Engineer: The target is a spore coat protein U/FanG domain-containing protein from Alphaproteobacteria.

Target sequence: MFKTLISGAAASGTALIAAGLLAASPAAAATATGTLAVSATVTANCTVSTSALAFGNVDVTAGTNVDSTGGLSVTCTNGTAWAASAGVGTGTGATFANRKMANGSNLLNYNIYTTSARTTVWGDGTASTATIGGTGSGSAQSVTVYGRVGSGQTSLPAGAYADTVAVTVTY

Starting minibinder: KKTILVLFAGASENFAEMFKDEDVMVKRIRKLYEQALKNGTEEQAKKVYESAKRNGGSVKAIPSDFPNQ

Structure prediction before any mutation:
Amino acid sequence: MFKTLISGAAASGTALIAAGLLAASPAAAATATGTLAVSATVTANCTVSTSALAFGNVDVTAGTNVDSTGGLSVTCTNGTAWAASAGVGTGTGATFANRKMANGSNLLNYNIYTTSARTTVWGDGTASTATIGGTGSGSAQSVTVYGRVGSGQTSLPAGAYADTVAVTVTY
Amino acid sequence: KKTILVLFAGASENFAEMFKDEDVMVKRIRKLYEQALKNGTEEQAKKVYESAKRNGGSVKAIPSDFPNQ
Repeated sequence: MFKTLISGAAASGTALIAAGLLAASPAAAATATGTLAVSATVTANCTVSTSALAFGNVDVTAGTNVDSTGGLSVTCTNGTAWAASAGVGTGTGATFANRKMANGSNLLNYNIYTTSARTTVWGDGTASTATIGGTGSGSAQSVTVYGRVGSGQTSLPAGAYADTVAVTVTY
Repeated sequence: KKTILVLFAGASENFAEMFKDEDVMVKRIRKLYEQALKNGTEEQAKKVYESAKRNGGSVKAIPSDFPNQ
């Protein structure tokens, strides 16, 4: 009786019966939920820069080796294995055993090594050379490379000698 | 993946001046580019040129055969 009378005006004086209708204001309680699938992939990447190998002044008559250092700054994604290889350079007749800095047609022998002892040539892993390896941390990692100009190159004229070496980082 | 860059080496008190002769630098960069082509893709070989330029190489123009290789 009450709900039908509530629909009628007569039941409106009995509007107190709307307790059920006021409880019907649960329209605010309707909620639906679902899920959103979200995904991403982190790809391995490396960025690299070089610090020059500068020997400064070389006195070819001094009878001593001239040692210096250069470097790499390697930034690879955390956990990414990387390897750095070096080419022979651009001096005429250069090999891994005997890199050459040039001043015109004049060639100054030198080499680049993986350790400060200067016993293992830095190259591509062939001809008894080694590469330099590491594992990325997400931050820049400094790598030192070791240079030597051998003594006794007394036939060379004074001047500036230079080389350019391709460095390949594989990851 | 591979990335290729240039290490400069030199014996001089004025290191930066050794790499300012554009004709010499173009020859060096071309030789490095040819070495890189044998070991990698053309895209990787073009990185040799960009690395040389970024590290203070004075190259006014890219050789025309680089972009079309």

Analyst: All structures and outcomes here are predictions from a structural model, plausible but not verified by measurement.

Engineer: What does L32A do in the binder's second helix?

Analyst: Predicted affinity decreases. Leucine rests against target T90, T164, V165 and A166, while alanine hardly reaches that patch, so lost packing is the likely cost. The starting design remains the reference.

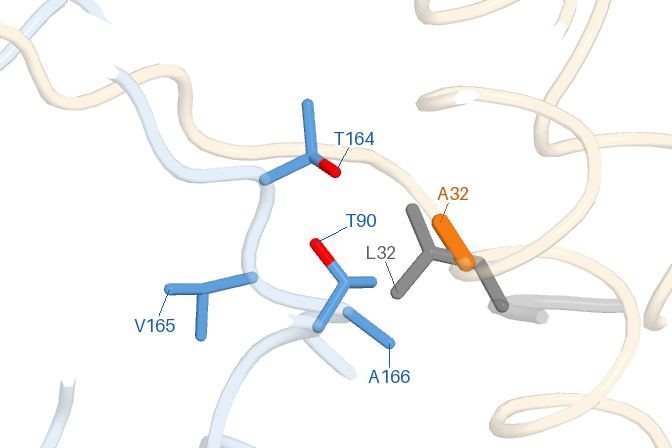
L32A beside target T90, T164, V165 and A166, with the old side chain gray, the new one orange and target residues blue. These views use one predicted model apiece and draw its polar contacts as dashes; a bond that most other predictions lack is treated as absent in the text.

Engineer: And E34R/Q35M/L37G, in that helix and the following loop?

Analyst: Predicted affinity increases, and this mutant becomes the reference. Binder Q35 hydrogen-bonds to the backbone of target G89, whereas methionine only grazes V88, G89 and T90. Positions 34 and 37 have no lasting target contact before or after. Elsewhere, binder V59 and A61 gain backbone bonds to target T50 and V48. That strand pairing may help, but no single swap can be credited.

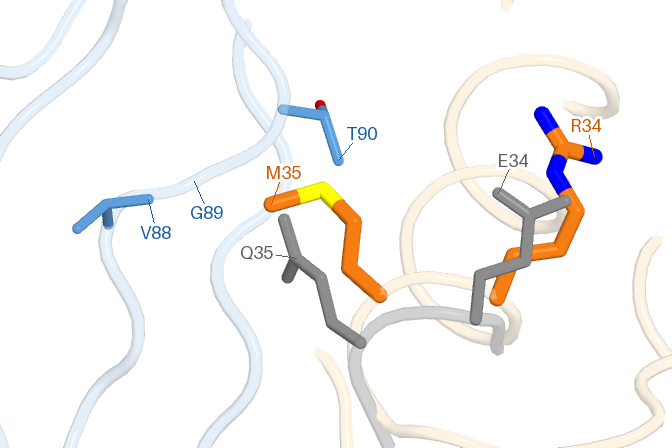
Q35M and E34R with target V88, G89 and T90.

Engineer: What about V6Y, in the binder's first strand?

Analyst: Predicted affinity decreases sharply. Tyrosine keeps valine's backbone bond to target T50 and its contact with T164, and also reaches A166. However, binder I4 and L32 lose packing against target T168 and V165, suggesting that the ring crowds its neighbors.

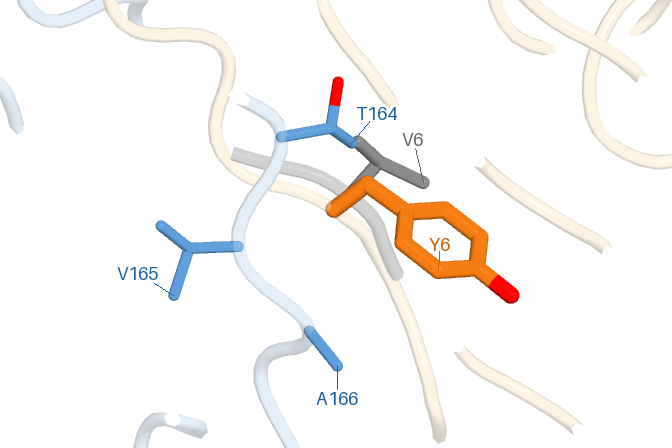
V6Y with target T164, V165 and A166.

Engineer: How does R28W fare in the second helix?

Analyst: It brings a large decrease in predicted affinity. Arginine hydrogen-bonds to the backbone of target A102 and lies against A162, while tryptophan only brushes A160 and A162. A rigid ring probably fits poorly where a flexible, charged chain sits.

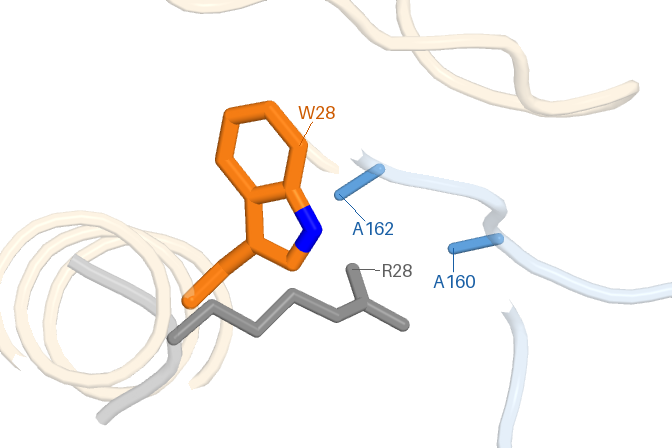
R28W with target A160 and A162, the old binder laid onto the new pose.

Engineer: What happens with the loop swap G40I?

Analyst: Predicted affinity increases, so I40 joins the reference. Neither residue makes steady contact with the target, and binder E13 loses a backbone bond to target N57. The contacts don't explain the gain.

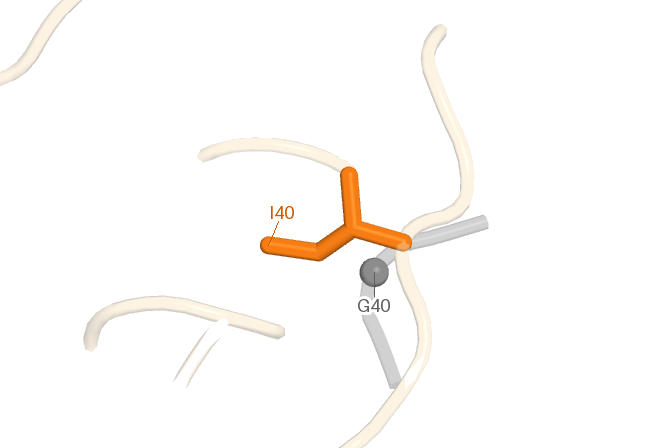
G40I, with no target residue close enough to draw.

Engineer: And T3S/I4V/L7P, all in the first strand?

Analyst: Predicted affinity decreases greatly, and the binder cannot be placed reliably. In the reference, binder T3 and L7 pair with the backbones of target V169 and V165, while I4 lightly touches V167 and T168. Proline lacks the amide hydrogen used in strand pairing, making it a suspect, although its effect isn't isolated.

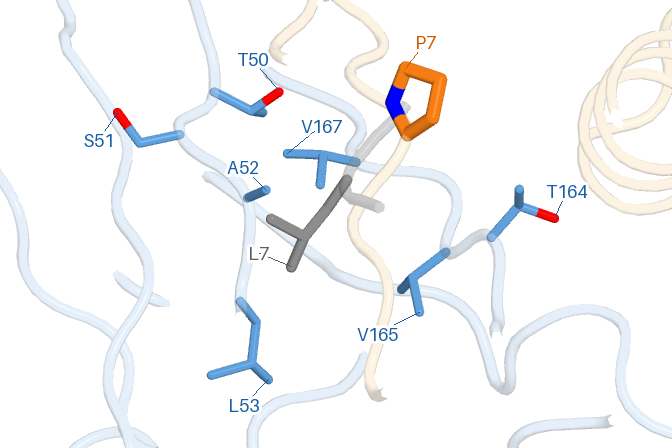
L7P laid onto the earlier design's pose, with target T50, A52, V165 and nearby residues.

Engineer: What does L5F do on the same strand?

Analyst: It decreases predicted affinity. Leucine nestles against target V48, S49, T50 and V167. Phenylalanine keeps the backbone bond to V167 but shifts its packing to T47, V48 and V169. Both side chains are hydrophobic, so shape seems to matter here.

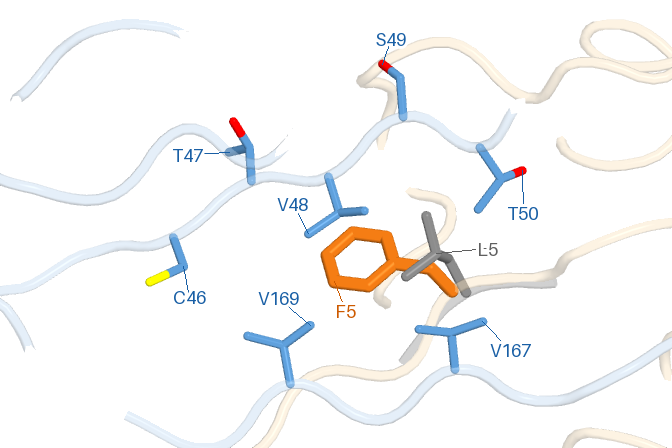
L5F with target C46 through T50, V167 and V169.

Engineer: How about F8M, farther along?

Analyst: There is a steep decrease in predicted affinity. Both residues pair with the backbone of target L53 and touch T164, but binder R28 and K31 lose hydrogen bonds to target A162 and T90. The ring may help brace the second helix against the target.

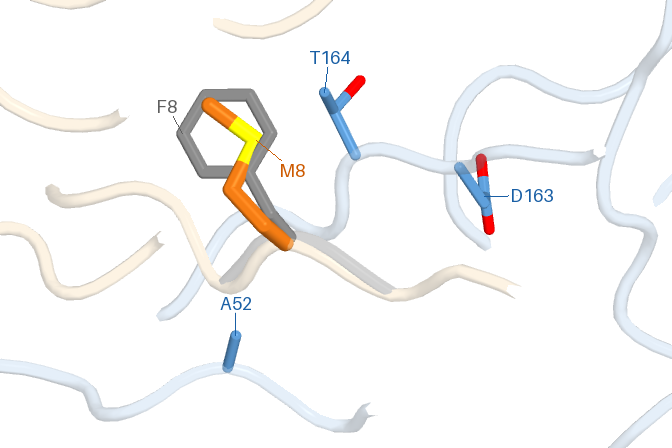
F8M with target A52, D163 and T164.

Engineer: What about L5F/A11L/G57K, spanning the first strand and a loop?

Analyst: Predicted affinity decreases strongly. Binder F5 again shifts toward target T47 and V169. Leucine at 11 trades alanine's packing against target M101 for Y161, and lysine at 57 skims target T50 where glycine skims A52. L5F alone costs less, so the other swaps probably add to the loss.

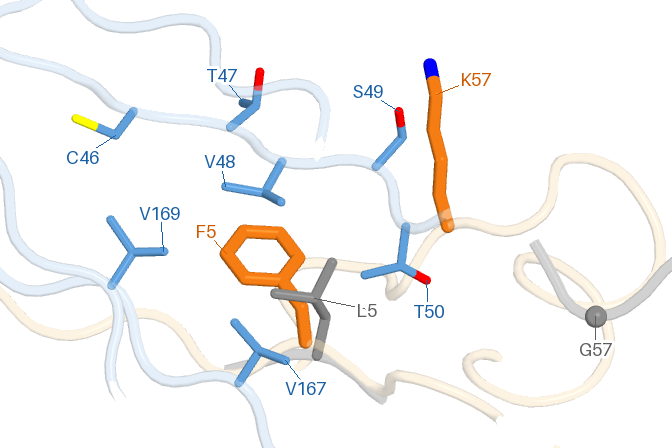
L5F and G57K with target C46 through T50, V167 and V169.

Engineer: And V6L/L7F/A9I, in the middle of the first strand?

Analyst: Predicted affinity decreases. Position 6 keeps its contacts. Binder F7 extends beyond leucine's target partners, T50 and A52, to residues including I112, W122 and V145. Binder I9 adds target F55, M101 and others to alanine's L53 and Y110. Meanwhile, binder R28 and K31 lose their hydrogen bonds to the target. The added bulk may alter how the binder sits, offsetting the extra packing.

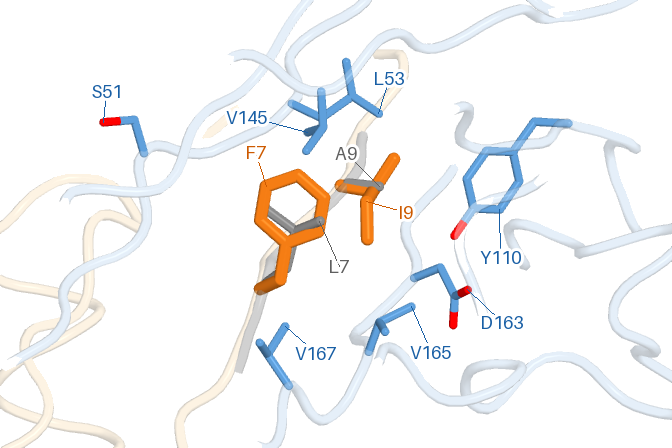
L7F and A9I with target L53, Y110, V145, V165 and nearby residues.

Engineer: What does F15Y do in the first helix?

Analyst: That mutant shows a decrease in predicted affinity. Either ring lies against target A52 and A54, and binder R28 loses its bond to target A162. The added hydroxyl may be poorly suited to this nonpolar patch.

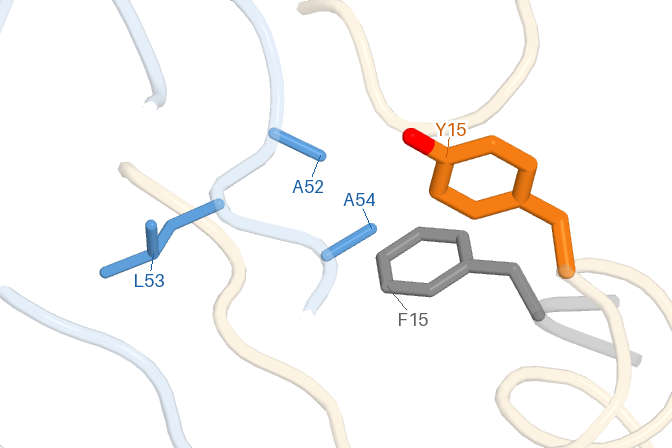
F15Y with target A52, L53 and A54.

Engineer: How does L7K/A36D/K60Y compare?

Analyst: Predicted affinity decreases markedly, with no dependable bound arrangement. In the reference, binder L7 contacts target T50 and A52, helical A36 grazes target A166, and K60 on the second strand leans on target S49. Burying a charge at position 7 could be costly, but the swaps aren't separated here.

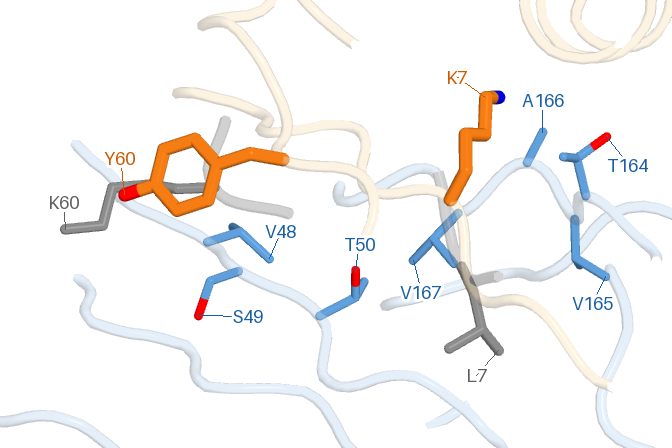
L7K and K60Y laid onto the earlier design's pose, with target V48 through T50 and T164 through V167.

Engineer: And G10N, in the first strand?

Analyst: It decreases predicted affinity. Asparagine preserves glycine's backbone bonds to target L53 and F55, but binder R28 and K31 lose their hydrogen bonds to the target. Making room for a side chain may shift the binder.

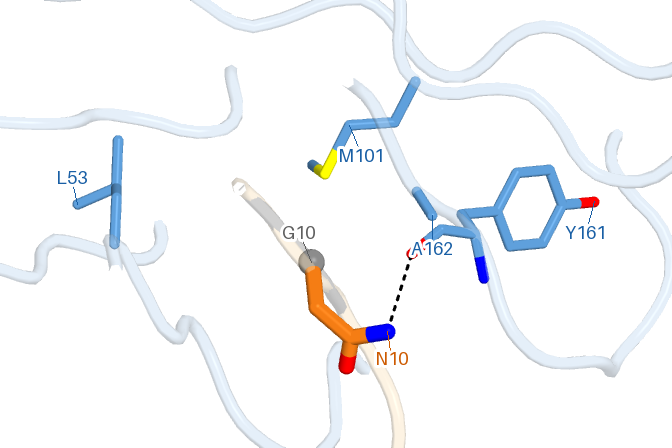
G10N with target L53, M101, Y161 and A162.

Engineer: What about L7E?

Analyst: The decrease in predicted affinity is large. Glutamate keeps the backbone pairing with target V165, but replaces leucine's packing against T50 and A52 with a hydrogen bond to T50. That bond probably cannot repay the cost of taking a charge out of water.

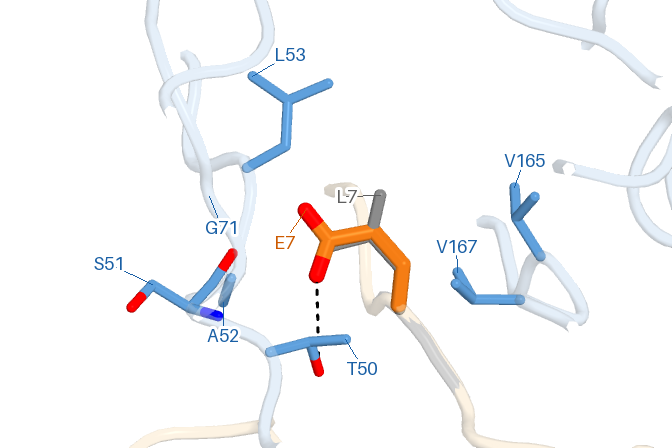
L7E with target T50, A52, V165 and nearby residues.

Engineer: And F8V, next door?

Analyst: Predicted affinity decreases sharply. Valine retains the backbone bond to target L53 but loses the contact with T164. As with methionine, binder R28 and K31 lose bonds to target A162 and T90, which suggests that a smaller hydrophobic residue cannot stand in for the ring.

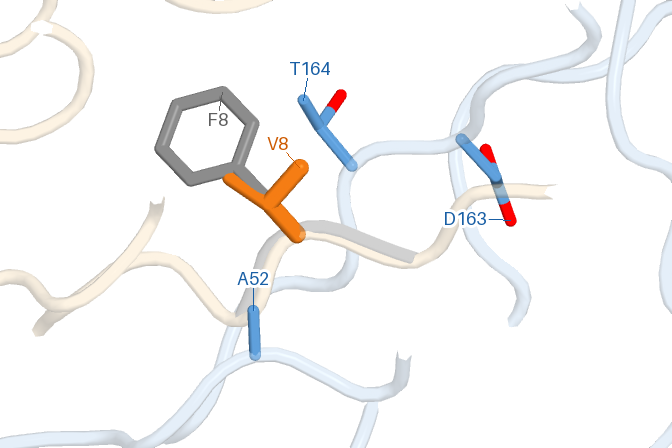
F8V with target A52, D163 and T164.

Engineer: What happens with K1M/L5I/A9Y along that strand?

Analyst: Predicted affinity decreases greatly, and the binding position becomes uncertain. In the reference, binder K1 hydrogen-bonds to target A44 and Y171, L5 lies by target V48 and V167, and A9 fits against target L53 and Y110. Tyrosine may be too large for alanine's place, though any of the swaps could contribute.

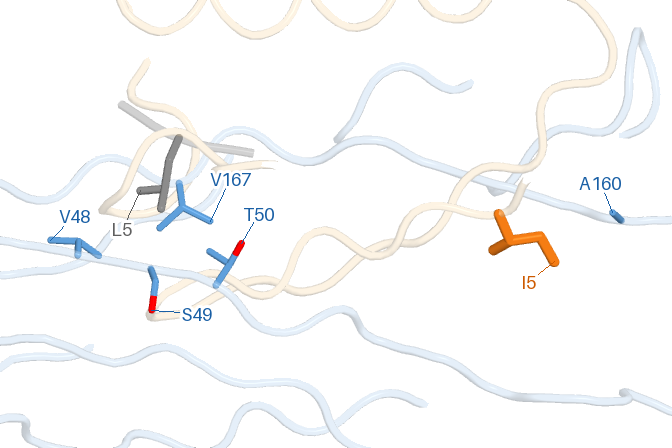
L5I laid onto the earlier design's pose, with target V48, S49, T50, A160 and V167.

Engineer: How about R28Y in the second helix?

Analyst: A large decrease in predicted affinity follows, with no trustworthy placement of the binder. In this reference, arginine bonds to the backbones of target A102 and A162. Taken with tryptophan, this suggests the position tolerates aromatic rings poorly.

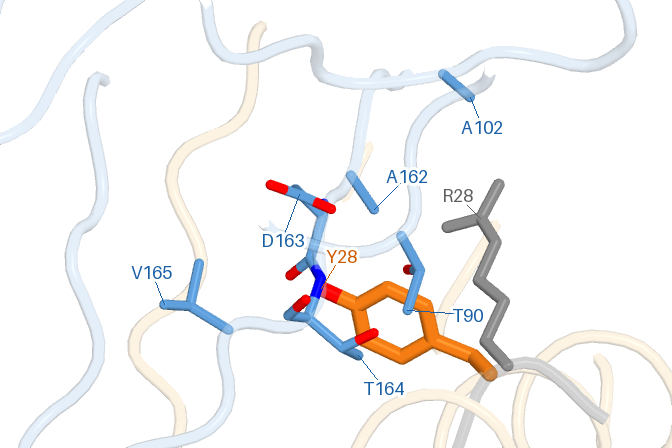
R28Y laid onto the earlier design's pose, with target T90, A102 and A162 through V165.

Engineer: What does L32A do in the current reference?

Analyst: Predicted affinity increases, and this mutant becomes the reference. Alanine keeps leucine's contacts with target T164 and A166 while giving up T90 and V165. Binder R28 also loses its bonds to target A102 and A162, so the contacts don't account for the gain. The same swap is unfavorable in the starting design, so the swaps carried since then may let the helix settle differently around a small residue.

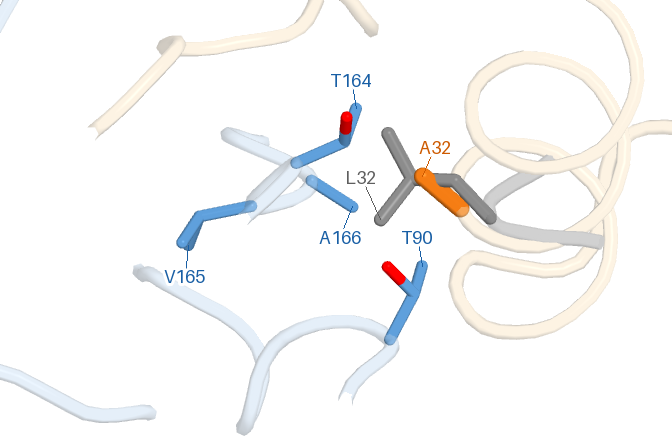
L32A with target T90, T164, V165 and A166.

Engineer: Which design ranks best overall?

Analyst: The one carrying L32A/E34R/Q35M/L37G/G40I, whose predicted affinity is far above that of the start.

Its sequence: KKTILVLFAGASENFAEMFKDEDVMVKRIRKAYRMAGKNITEEQAKKVYESAKRNGGSVKAIPSDFPNQ

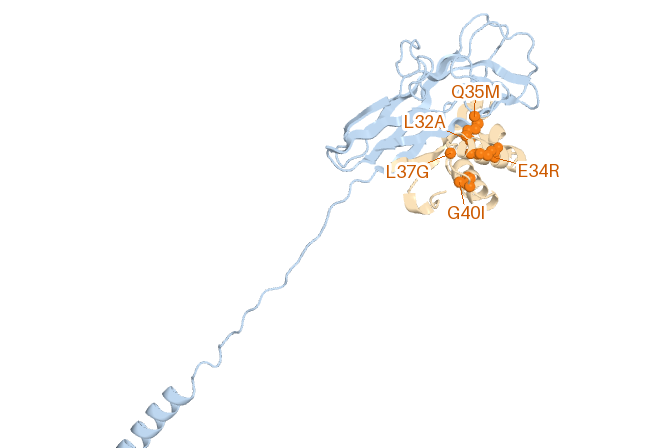
The whole final complex, with the target pale blue, the binder pale orange and side chains that differ from the start as orange spheres.

Engineer: What does this target want from a binder?

Analyst: The predictions favor a strand, binder residues 1 to 11, whose backbone pairs along target Y161 to Y171 on one side and bonds to T50, L53 and F55 on the other. Binder V59 and A61 add pairing with target T50 and V48.

Along the first strand, they favor closely fitted side chains: leucine at 5 and 7, valine at 6, phenylalanine at 8 and glycine at 10. Alanine seems suitable at 9 and 11, though that evidence comes from combined swaps. In the helices, they favor F15 over tyrosine and R28 over aromatic rings, even though the arginine's hydrogen bonds are absent from the best design. Alanine at 32 is favored with E34R/Q35M/L37G/G40I present, but not in the starting design.

They argue against charge at 7, probably proline within the strand, larger rings at 5 or 6, and smaller residues at 8. Extra contacts alone don't ensure higher predicted affinity.